# Varying an antibody against a HigA2-like helix-turn-helix protein

The surface this antibody covers is mostly helical, with a short loop running off the end of one helix. It mixes positively charged side chains with small polar ones and a few hydrophobic spots, and it belongs to a viral HigA2-like helix-turn-helix domain-containing protein.

Target sequence: MHKSKLNISDTLRSEIKQQETTTRKLASDVGLHQPQISKVLTGTNYQIDTLIKVLDGLGLEIQLTKKGGE

The binder is an antibody Fv, made of heavy chain (HC) and light chain (LC) variable domains.

Starting sequences: VH: QITLKESGPTLVKPTQTLTLTCSFSGFSLSGTVLFDGWIRQPPGKALEWLALILPADSKGHTTSLKTRLTISKDTSKNQVVLTMTNMDPVDTATYYCARAEYGPGDSDELTVIWGQGTTVTVSS VL: ELVLTQPPSVSAAPGQKVTISCSGSSSKVEDDDISWYQQLPGTAPKLLIYDDSKRASGIPDRFSGSKSGTSATLGITGLQTGDEADYYCGTFDFLRLSYVFGGGTELTVL

Predicted starting complex, target first:
């Protein structure tokens, strides 16, 4: 499984817990159906725009880094 | 359609490590995997969830057995593996694997598919 | 941690209706999607109801699910002797990556 999907999934679930919200409330706040947010949270195949809506609702953004660093 | 089958030893001795494999075969026409999991049922008793694994490879384990359980997957073999250490006679049960899937796209149709189960007896 | 409580047993005559409750240890049942499973004697469980009230594929409409407050309910109408089974409620916690089953309910059709 791709490490980026693992990192995204773990980060999102941790942030939802830290903000003391629920997956249902987050889905409602960003205009998603429950299955859409579930697929993002579990790392199933999902559209990037769905991820962006979840990130916006949590106040997060993505940064890309090179593997191995240079 | 997807079929699940549990395999592994049916008899283990106390203190041994149990390794069970769930093999997936066939095709899911609608399947987007939500998670795979392991559940056990002692004779005449209730279902007890043990562990699950996500497509993202994140894992959950029942709290009371967390230190004894390891779950992993091998996508090249289409298998999910459960390892349970330090087996005891109270762990005698039927062990099931199961898969939860959503339909394609934004479908909220859920399917949960269970294996037939494998009975594991822990005895000297 | 969430505990789902079910009555140990229920019974009714053929053709009648029965309900099986599933109560949470807290208000979390209202926030959780409840599934129901049927386990016929000697077989693996199968999904009956998901998302509180939606029937799984192939499940007849005499099986129904609902949720109100801290409790979920499985309803079975037109009881048949083939409905004698154990019934479990369950729910997945996406944030903790955990699953919880209720203790199960044995349905007897008399």
């Amino acid at each position: 499984m791709h490490k980026s999907k693992l990192n995204i999934s773990d980060t999102l679930r941790s942030e939802i817990k830290q903000q003391e919200t629920t997956t249902r409330k987050l889905a409602s706040d960003v205009g998603l159906h429950q299955p859409q947010i579930s697929k993002v949270l579990t790392g199933t195949n999902y559209q990037i725009d769905t991820l962006i809506k979840v990130l916006d609702g949590l106040g997060l953004e993505i940064q890309l880094t090179k593997k191995g660093g240079e | 359609q997807i079929t699940l089958k549990e395999s592994g030893p049916t008899l283990v001795k106390p203190t041994q490590t149990l390794t069970l494999t769930c093999s997936f075969s066939g095709f899911s026409l609608s399947g987007t995997v939500l998670f795979d999991g392991w559940i056990r049922q002692p004779p005449g008793k209730a279902l007890e969830w043990l562990a699950l694994i996500l497509p993202a490879d994140s894992k959950g384990h029942t709290t009371s057995l967390k230190t004894r359980l390891t779950i992993s997957k091998d996508t090249s073999k289409n298998q999910v593996v459960l390892t349970m250490t330090n087996m005891d006679p109270v762990d005698t049960a039927t062990y099931y694997c199961a898969r939860a899937e959503y339909g394609p796209g934004d479908s909220d149709e859920l399917t949960v598919i269970w294996g037939q189960g494998t009975t594991v007896t822990v005895s000297s | 941690e969430l505990v789902l409580t079910q009555p140990p047993s229920v019974s009714a005559a053929p053709g009648q209706k029965v309900t099986i409750s599933c109560s949470g240890s807290s208000s979390k049942v209202e926030d959780d999607d409840i599934s129901w499973y049927q386990q016929l004697p000697g077989t693996a469980p199968k999904l009956l109801i998901y998302d509180d009230s939606k029937r799984a594929s192939g499940i007849p409409d005499r099986f129904s699910g609902s949720k109100s407050g801290t409790s979920a309910t499985l309803g079975i109408t037109g009881l048949q002797t083939g409905d004698e089974a154990d019934y479990y409620c369950g729910t997945f916690d996406f944030l903790r990556l955990s699953y919880v089953f209720g203790g199960g309910t044995e349905l007897t059709v008399l």

All structures and binding changes here are computed predictions, not measurements. Numbering is sequential along each chain. Binder residues carry HC or LC, and unlabelled residues are the target's. Each trial makes two replacements in the reference, the best design so far, beginning with the starting design.

## Trial 1: HC Ala56Asn and HC Tyr102Glu

HC Ala56 shares a backbone hydrogen bond with Thr42, while HC Tyr102 rests against Pro35, Ser38 and Lys39. For binding, is the Asn/Glu variant an upgrade or a downgrade?

Prediction: A large downgrade, so the reference stays.

The variant has no reliably modelled binding position, so there are no new contacts to explain the loss.

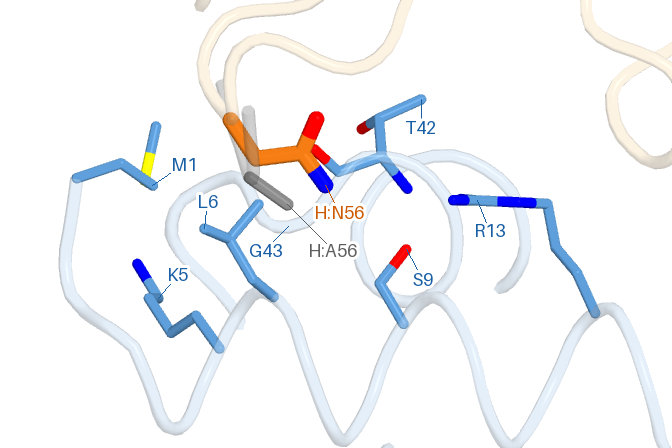
HC Ala56Asn near Lys5, Thr42 and Gly43, with the old side chain gray, the new one orange and target residues blue. Here and below, any dashes link polar atoms that lie close in one sampled model; the text goes by what most predictions agree on, which may be fewer bonds.

## Trial 2: HC Leu54Thr and LC Phe94Tyr

Both original residues lean on Thr42, and LC Phe94 also touches Ser38. Do these hydroxyl-bearing replacements improve binding over the reference?

Prediction: Yes, binding improves, and both are carried forward.

HC Thr54 stays against Thr42 and hydrogen-bonds to its backbone, while LC Tyr94 bonds to Ser38. Satisfying these polar groups may outweigh a bond lost between HC Ser58 and Asp10.

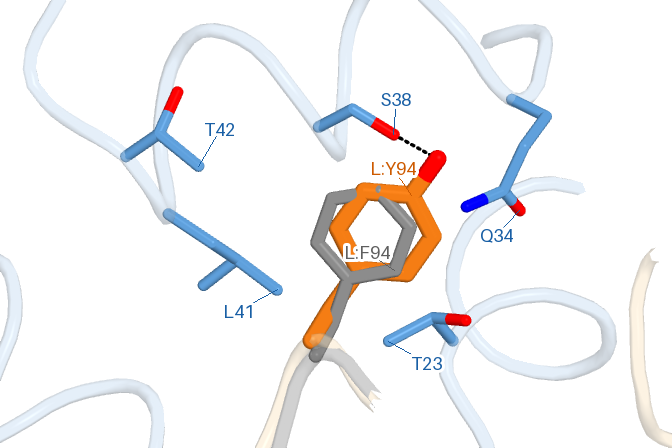
LC Phe94Tyr beside Ser38, Leu41 and Thr42.

## Trial 3: HC Val33Gly and LC Leu95Val

HC Val33 only grazes Thr44. LC Leu95 contacts Arg13, Ile16, Lys17 and Thr23, and its backbone bonds to Arg13. Does shrinking both give the target a stronger partner?

Prediction: Yes, a stronger partner, which becomes the reference.

The HC Gly33 backbone bonds to Thr44. LC Val95 keeps the Arg13 bond and the packing against Ile16 and Lys17, and HC Ser58 regains Asp10. Less bulk may let the loops settle more comfortably.

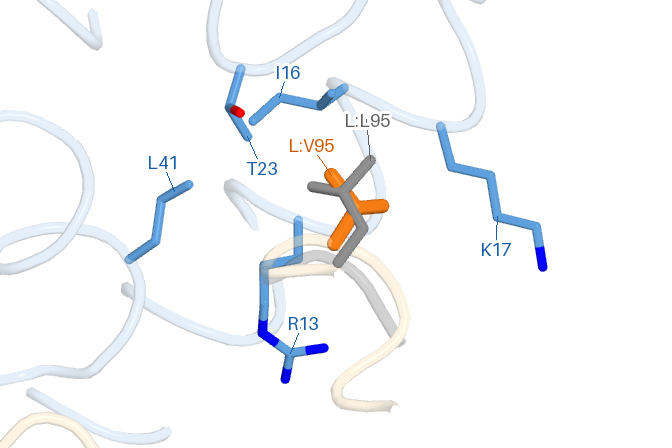
LC Leu95Val among Arg13, Ile16, Lys17 and Thr23.

## Trial 4: LC Tyr94Asn and LC Leu97Trp

LC Tyr94 hydrogen-bonds to Ser38 and touches Thr42, while LC Leu97 lies against Arg13. Do these replacements favour or disfavour binding?

Prediction: They strongly disfavour binding and are dropped.

LC Asn94 merely brushes Thr23. LC Trp97 reaches Leu41 as well as Arg13, but neighbouring LC Val95 loses its Arg13 bond, and bonds to Asp10 and Arg24 also go. Redistributing bulk probably unsettles this loop.

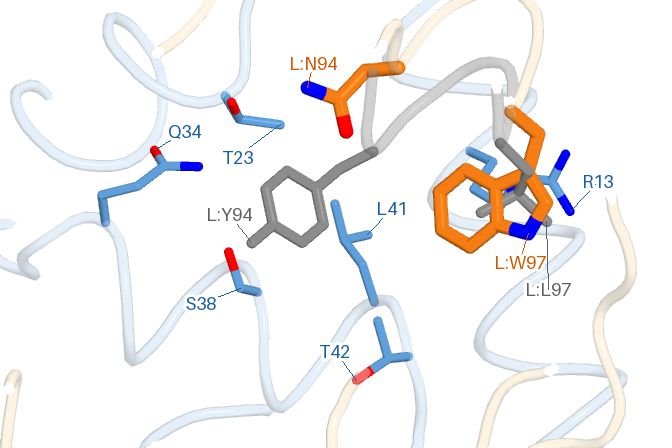
LC Tyr94Asn and LC Leu97Trp with Arg13, Thr23, Ser38 and Leu41.

## Trial 5: HC Ala56Gly and HC Gly105Ala

HC Ala56 touches Lys5 and pairs with the Thr42 backbone. The HC Gly105 backbone bonds to Lys39. Is removing one methyl group and adding another an upgrade or a downgrade?

Prediction: A downgrade, and the reference stands.

Both backbone bonds survive and new bonds reach Asn7. However, the Lys5 contact disappears and HC Pro55 leaves Thr42 and Gly43, so looser packing may contribute.

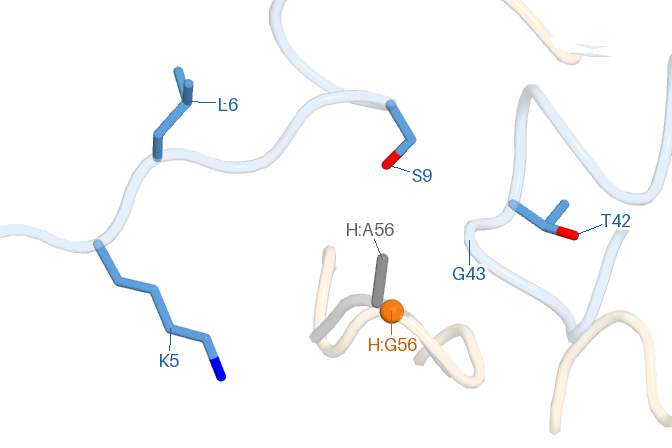
HC Ala56Gly near Lys5, Thr42 and Gly43.

## Trial 6: HC Pro55Ala and LC Asp32Leu

HC Pro55 covers Thr42, Gly43 and Thr44, whereas LC Asp32 hardly reaches Arg24. Does the Ala/Leu version improve binding?

Prediction: No, binding is about on a par, and neither replacement is kept.

HC Ala55 trades the ring's packing for a backbone bond with Thr42, which may also offset bonds lost elsewhere to Lys39 and Arg24.

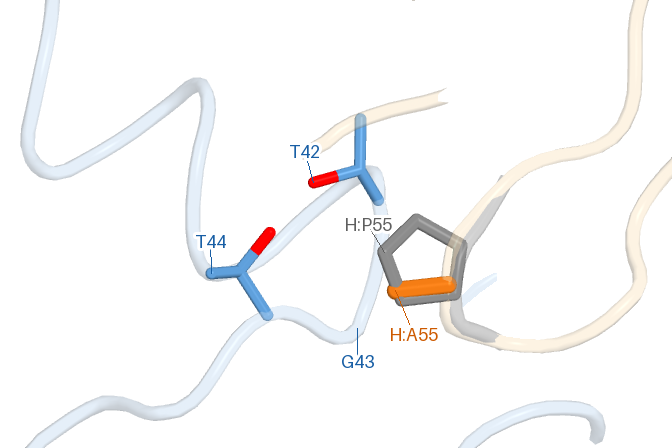
HC Pro55Ala beside Thr42, Gly43 and Thr44.

## Trial 7: HC Gly105Ile and LC Phe92Tyr

HC Gly105 meets Lys39 through its backbone, and LC Phe92 skims Thr42. Do larger residues give the target a stronger partner?

Prediction: No, a much weaker one, which is set aside.

HC Ile105 keeps the Lys39 bond and touches Gln47, while LC Tyr92 remains peripheral. LC Tyr94 loses Thr42, but the contacts hardly explain so large a drop. The heavy chain loop may need glycine's flexibility.

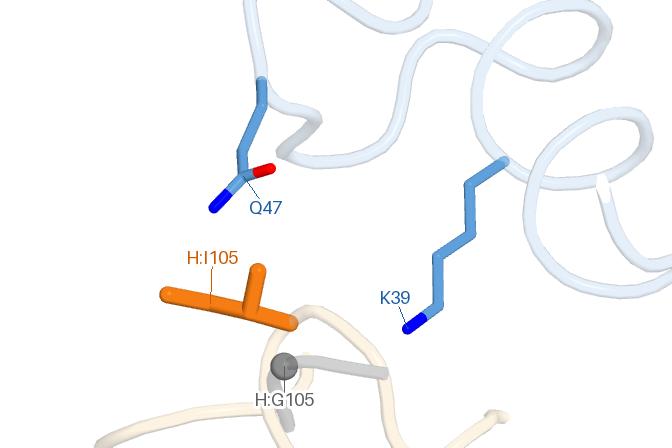
HC Gly105Ile with Lys39 and Gln47.

## Trial 8: HC Leu34Tyr and HC Pro55Leu

HC Leu34 sits against Ser38, Lys39 and Thr42, and HC Pro55 spans Thr42 to Thr44. Does enlarging both favour or disfavour binding?

Prediction: It strongly disfavours binding, so the reference holds.

HC Tyr34 only grazes Thr44, and HC Leu55 makes just a backbone bond with Thr42. HC Gly33, HC Thr54 and LC Tyr94 all lose hydrogen bonds, suggesting that one or both replacements disturb the central fit.

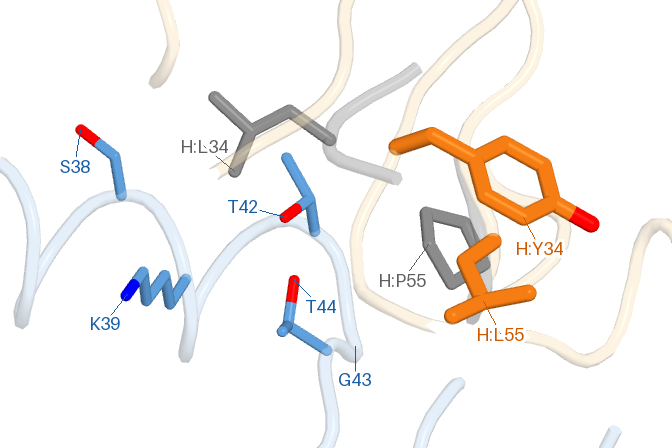
HC Pro55Leu and HC Leu34Tyr around Ser38, Lys39, Thr42 and Thr44.

## Trial 9: HC Thr32Ser and HC Thr54Ser

HC Thr32 has little contact with Thr44, while HC Thr54 presses on Thr42 and bonds to its backbone. Is the double serine variant an upgrade or a downgrade?

Prediction: A downgrade, so both threonines stay.

The contacts are essentially unchanged and do not explain the result. Threonine's branched side chain might help hold either loop in shape.

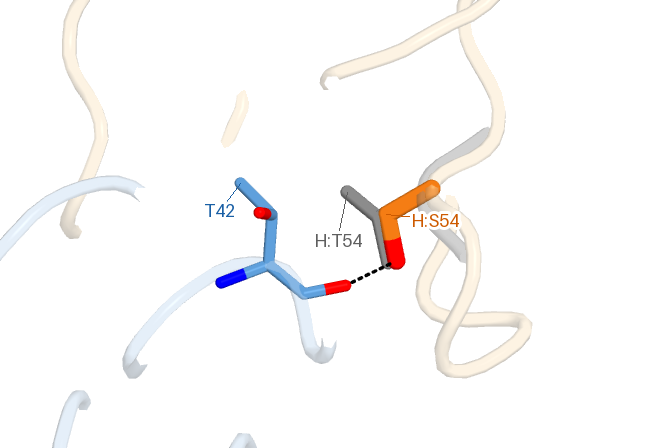
HC Thr54Ser next to Thr42.

## Trial 10: HC Ser58Tyr and HC Asp106Tyr

HC Ser58 hydrogen-bonds to Ser9, Asp10 and Arg13, and HC Asp106 just brushes Gln36. Do tyrosines here improve binding?

Prediction: No, binding declines sharply, and both are discarded.

HC Tyr58 bonds to the Leu6 backbone and contacts Leu6, Ser9 and Thr42. HC Tyr106 touches Gln36 and bonds to Gln47. These gains apparently cannot replace serine's polar network and the packing lost at HC Pro55 and HC Ala56.

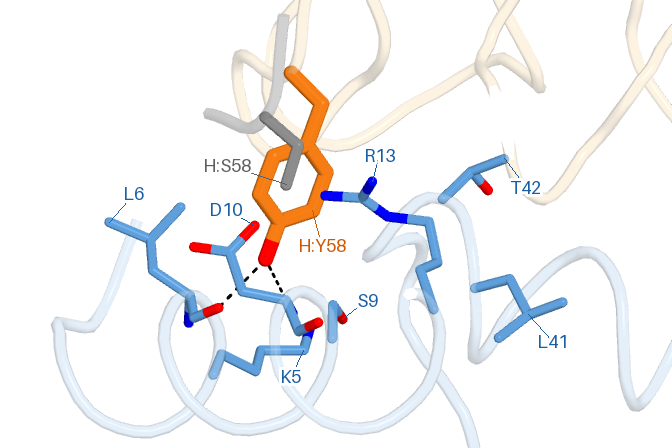
HC Ser58Tyr among Leu6, Ser9, Asp10, Arg13 and Thr42.

## Trial 11: LC Tyr94Val and LC Arg96Asp

LC Tyr94 bonds to Ser38 and rests on Thr42. LC Arg96 scarcely touches Lys17, which shares its charge. Does the Val/Asp pair give the target a stronger partner?

Prediction: Yes, a stronger partner, and the new reference.

LC Val94 nestles against Leu41, and LC Asp96 forms a salt bridge with Lys17. Charge attraction and hydrophobic contact plausibly outweigh the lost Ser38 bond, though their shares cannot be separated.

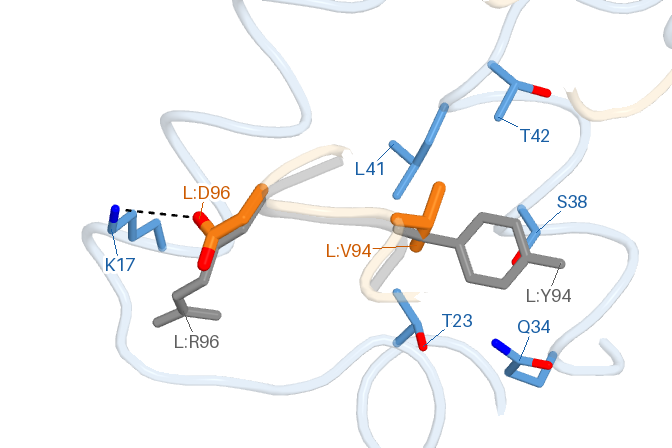
LC Tyr94Val and LC Arg96Asp with Lys17, Ser38, Leu41 and Thr42.

## Trial 12: HC Tyr102Ile and LC Val95Gln

HC Tyr102 lies across Pro35 and Lys39, and LC Val95 across Ile16 and Lys17. Do these replacements favour or disfavour binding?

Prediction: They heavily disfavour binding and are not kept.

HC Ile102 retains both partners, but LC Gln95 loses Lys17. Elsewhere, HC Ser58 releases Asp10 and Arg13, and HC Asp106 releases Gln36. A polar side chain may sit poorly against Ile16, though losing the aromatic ring could also matter.

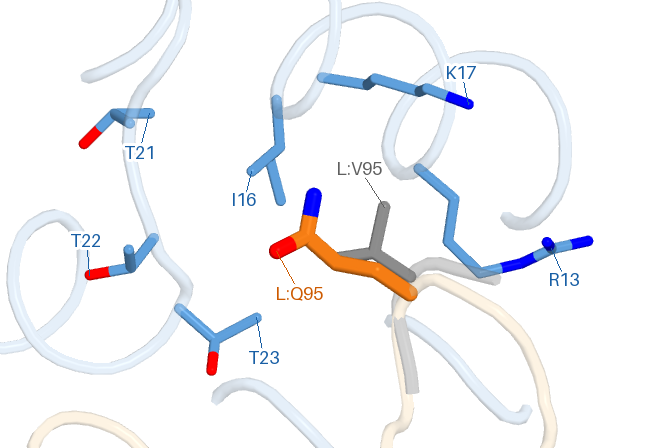
LC Val95Gln near Arg13, Ile16, Lys17 and Thr23.

## Trial 13: HC Asp106Ala and LC Val95Ser

In this reference, HC Asp106 hydrogen-bonds to Gln36, while LC Val95 covers Ile16 and Lys17. Is the Ala/Ser variant an upgrade or a downgrade?

Prediction: A large downgrade, leaving the reference in place.

HC Ala106 touches Gln36 without bonding. LC Ser95 adds a backbone bond to Lys17 but abandons Ile16. Together with trial 12, this suggests that LC position 95 needs a nonpolar side chain.

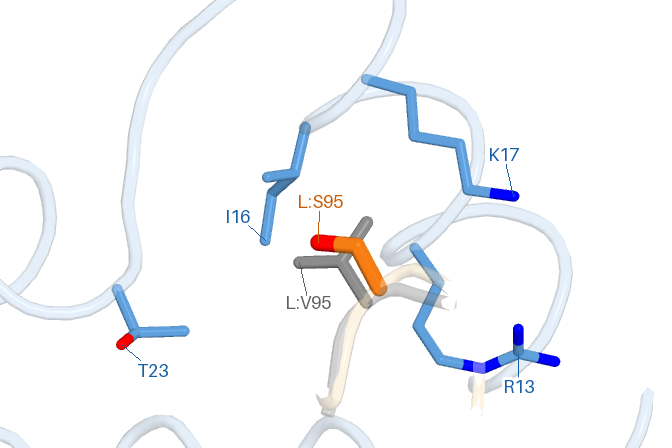
LC Val95Ser beside Arg13, Ile16 and Lys17.

## Trial 14: HC Leu34Phe and HC Asp106Gly

HC Leu34 contacts Ser38 and Thr42, and HC Asp106 bonds to Gln36. Does the Phe/Gly version improve binding?

Prediction: No, binding is roughly level, and the reference stays.

HC Phe34 keeps leucine's partners. HC Gly106 gives up Gln36, but HC Ser107 and HC Asp108 engage Lys39, perhaps compensating. The aspartate appears dispensable, which points further toward LC Val95Ser as the problem in trial 13.

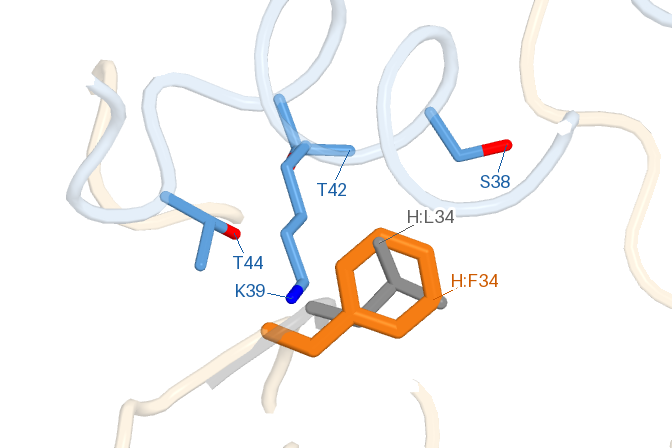
HC Leu34Phe with Ser38, Lys39, Thr42 and Thr44.

## Trial 15: HC Leu34Tyr and LC Asp31Leu

HC Leu34 rests on Ser38 and Thr42. LC Asp31 touches Thr22, and its backbone bonds to Arg24. Does this pair give the target a stronger partner?

Prediction: No, a roughly equivalent one, which is not adopted.

HC Tyr34 preserves the packing. LC Leu31 has no lasting contact, and LC Asp32 takes over an Arg24 salt bridge from LC Asp33. Tolerance of tyrosine here casts suspicion on HC Pro55Leu in trial 8, although the reference differs.

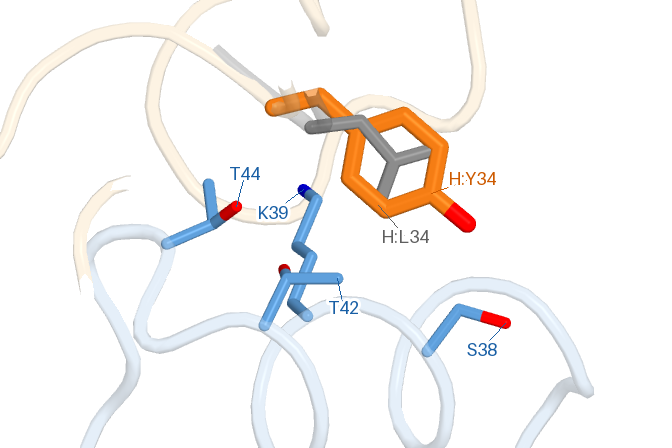
HC Leu34Tyr beside Ser38, Lys39, Thr42 and Thr44.

## Trial 16: HC Pro55Ala and LC Asp32Leu

This pair returns on the current reference, where HC Pro55 spans Thr42 to Thr44 and the LC Asp32 backbone bonds to Arg24. Does it favour or disfavour binding?

Prediction: It does neither appreciably, so the reference remains.

HC Ala55 bonds to the Thr42 backbone and touches Thr44. LC Leu32 keeps the Arg24 bond, probably because a backbone contact asks little of the side chain.

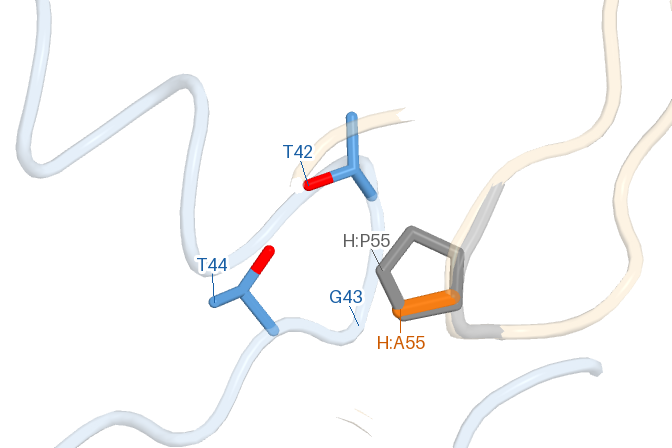
HC Pro55Ala near Thr42, Gly43 and Thr44.

## Trial 17: HC Gly103Ala and LC Asp33Thr

The HC Gly103 backbone bonds to Lys39, and LC Asp33 forms a salt bridge with Arg24. Is the Ala/Thr variant an upgrade or a downgrade?

Prediction: Neither; a sideways move that is not carried forward.

Both interactions vanish, with LC Thr33 only skimming Arg24 and Gln34. HC Ser107 picks up Lys39 and other aspartates still surround Arg24, which may cushion the losses.

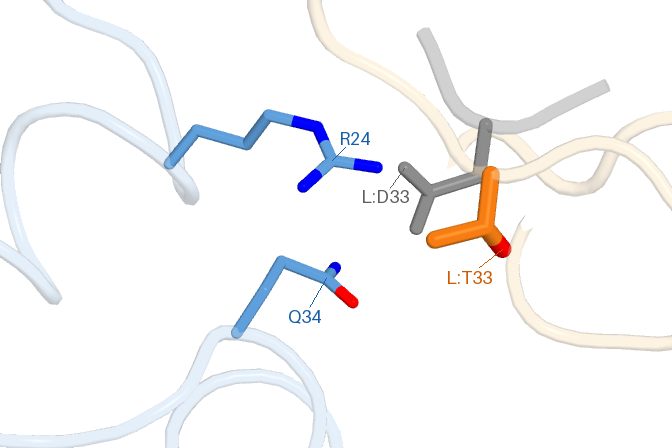
LC Asp33Thr with Arg24 and Gln34.

## The best design

The trial 11 variant ranks highest, with predicted binding far better than the start and a confidently modelled interface. It carries HC Val33Gly, HC Leu54Thr, LC Phe94Val, LC Leu95Val and LC Arg96Asp.

Final sequences: VH: QITLKESGPTLVKPTQTLTLTCSFSGFSLSGTGLFDGWIRQPPGKALEWLALITPADSKGHTTSLKTRLTISKDTSKNQVVLTMTNMDPVDTATYYCARAEYGPGDSDELTVIWGQGTTVTVSS VL: ELVLTQPPSVSAAPGQKVTISCSGSSSKVEDDDISWYQQLPGTAPKLLIYDDSKRASGIPDRFSGSKSGTSATLGITGLQTGDEADYYCGTFDVVDLSYVFGGGTELTVL

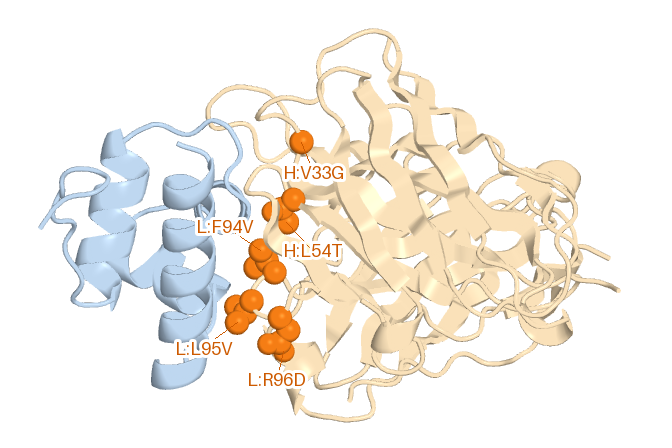
The whole final complex, with the target pale blue, the binder pale orange and side chains that differ from the start as orange spheres.

## What this target wants

Because replacements come in pairs, preferences at single positions are inferences. Around Thr42 to Thr44, the predictions favour compact residues that pack closely or make hydrogen bonds involving the backbone: HC Gly33, HC Thr54, HC Ala56, and proline or alanine at HC position 55. They also favour small, polar HC Ser58 facing Ser9, Asp10 and Arg13, with flexible HC Gly105 and aromatic HC Tyr102 beside Lys39.

On the light chain, they favour modest hydrophobic side chains, LC Val94 against Leu41 and LC Val95 against Ile16, along with acidic LC Asp96 opposite Lys17. Aspartates cluster around Arg24, though LC Asp31, LC Asp32 and LC Asp33 each appear replaceable. HC position 34 can accept leucine or an aromatic ring.

The predictions argue against polar residues at LC position 95, bulky ones at HC positions 55 and 58, any enlargement of HC Gly105, and combining LC Asn94 with LC Trp97. On this surface, extra contacts from a larger side chain seem not to repay disturbing its neighbours' fit.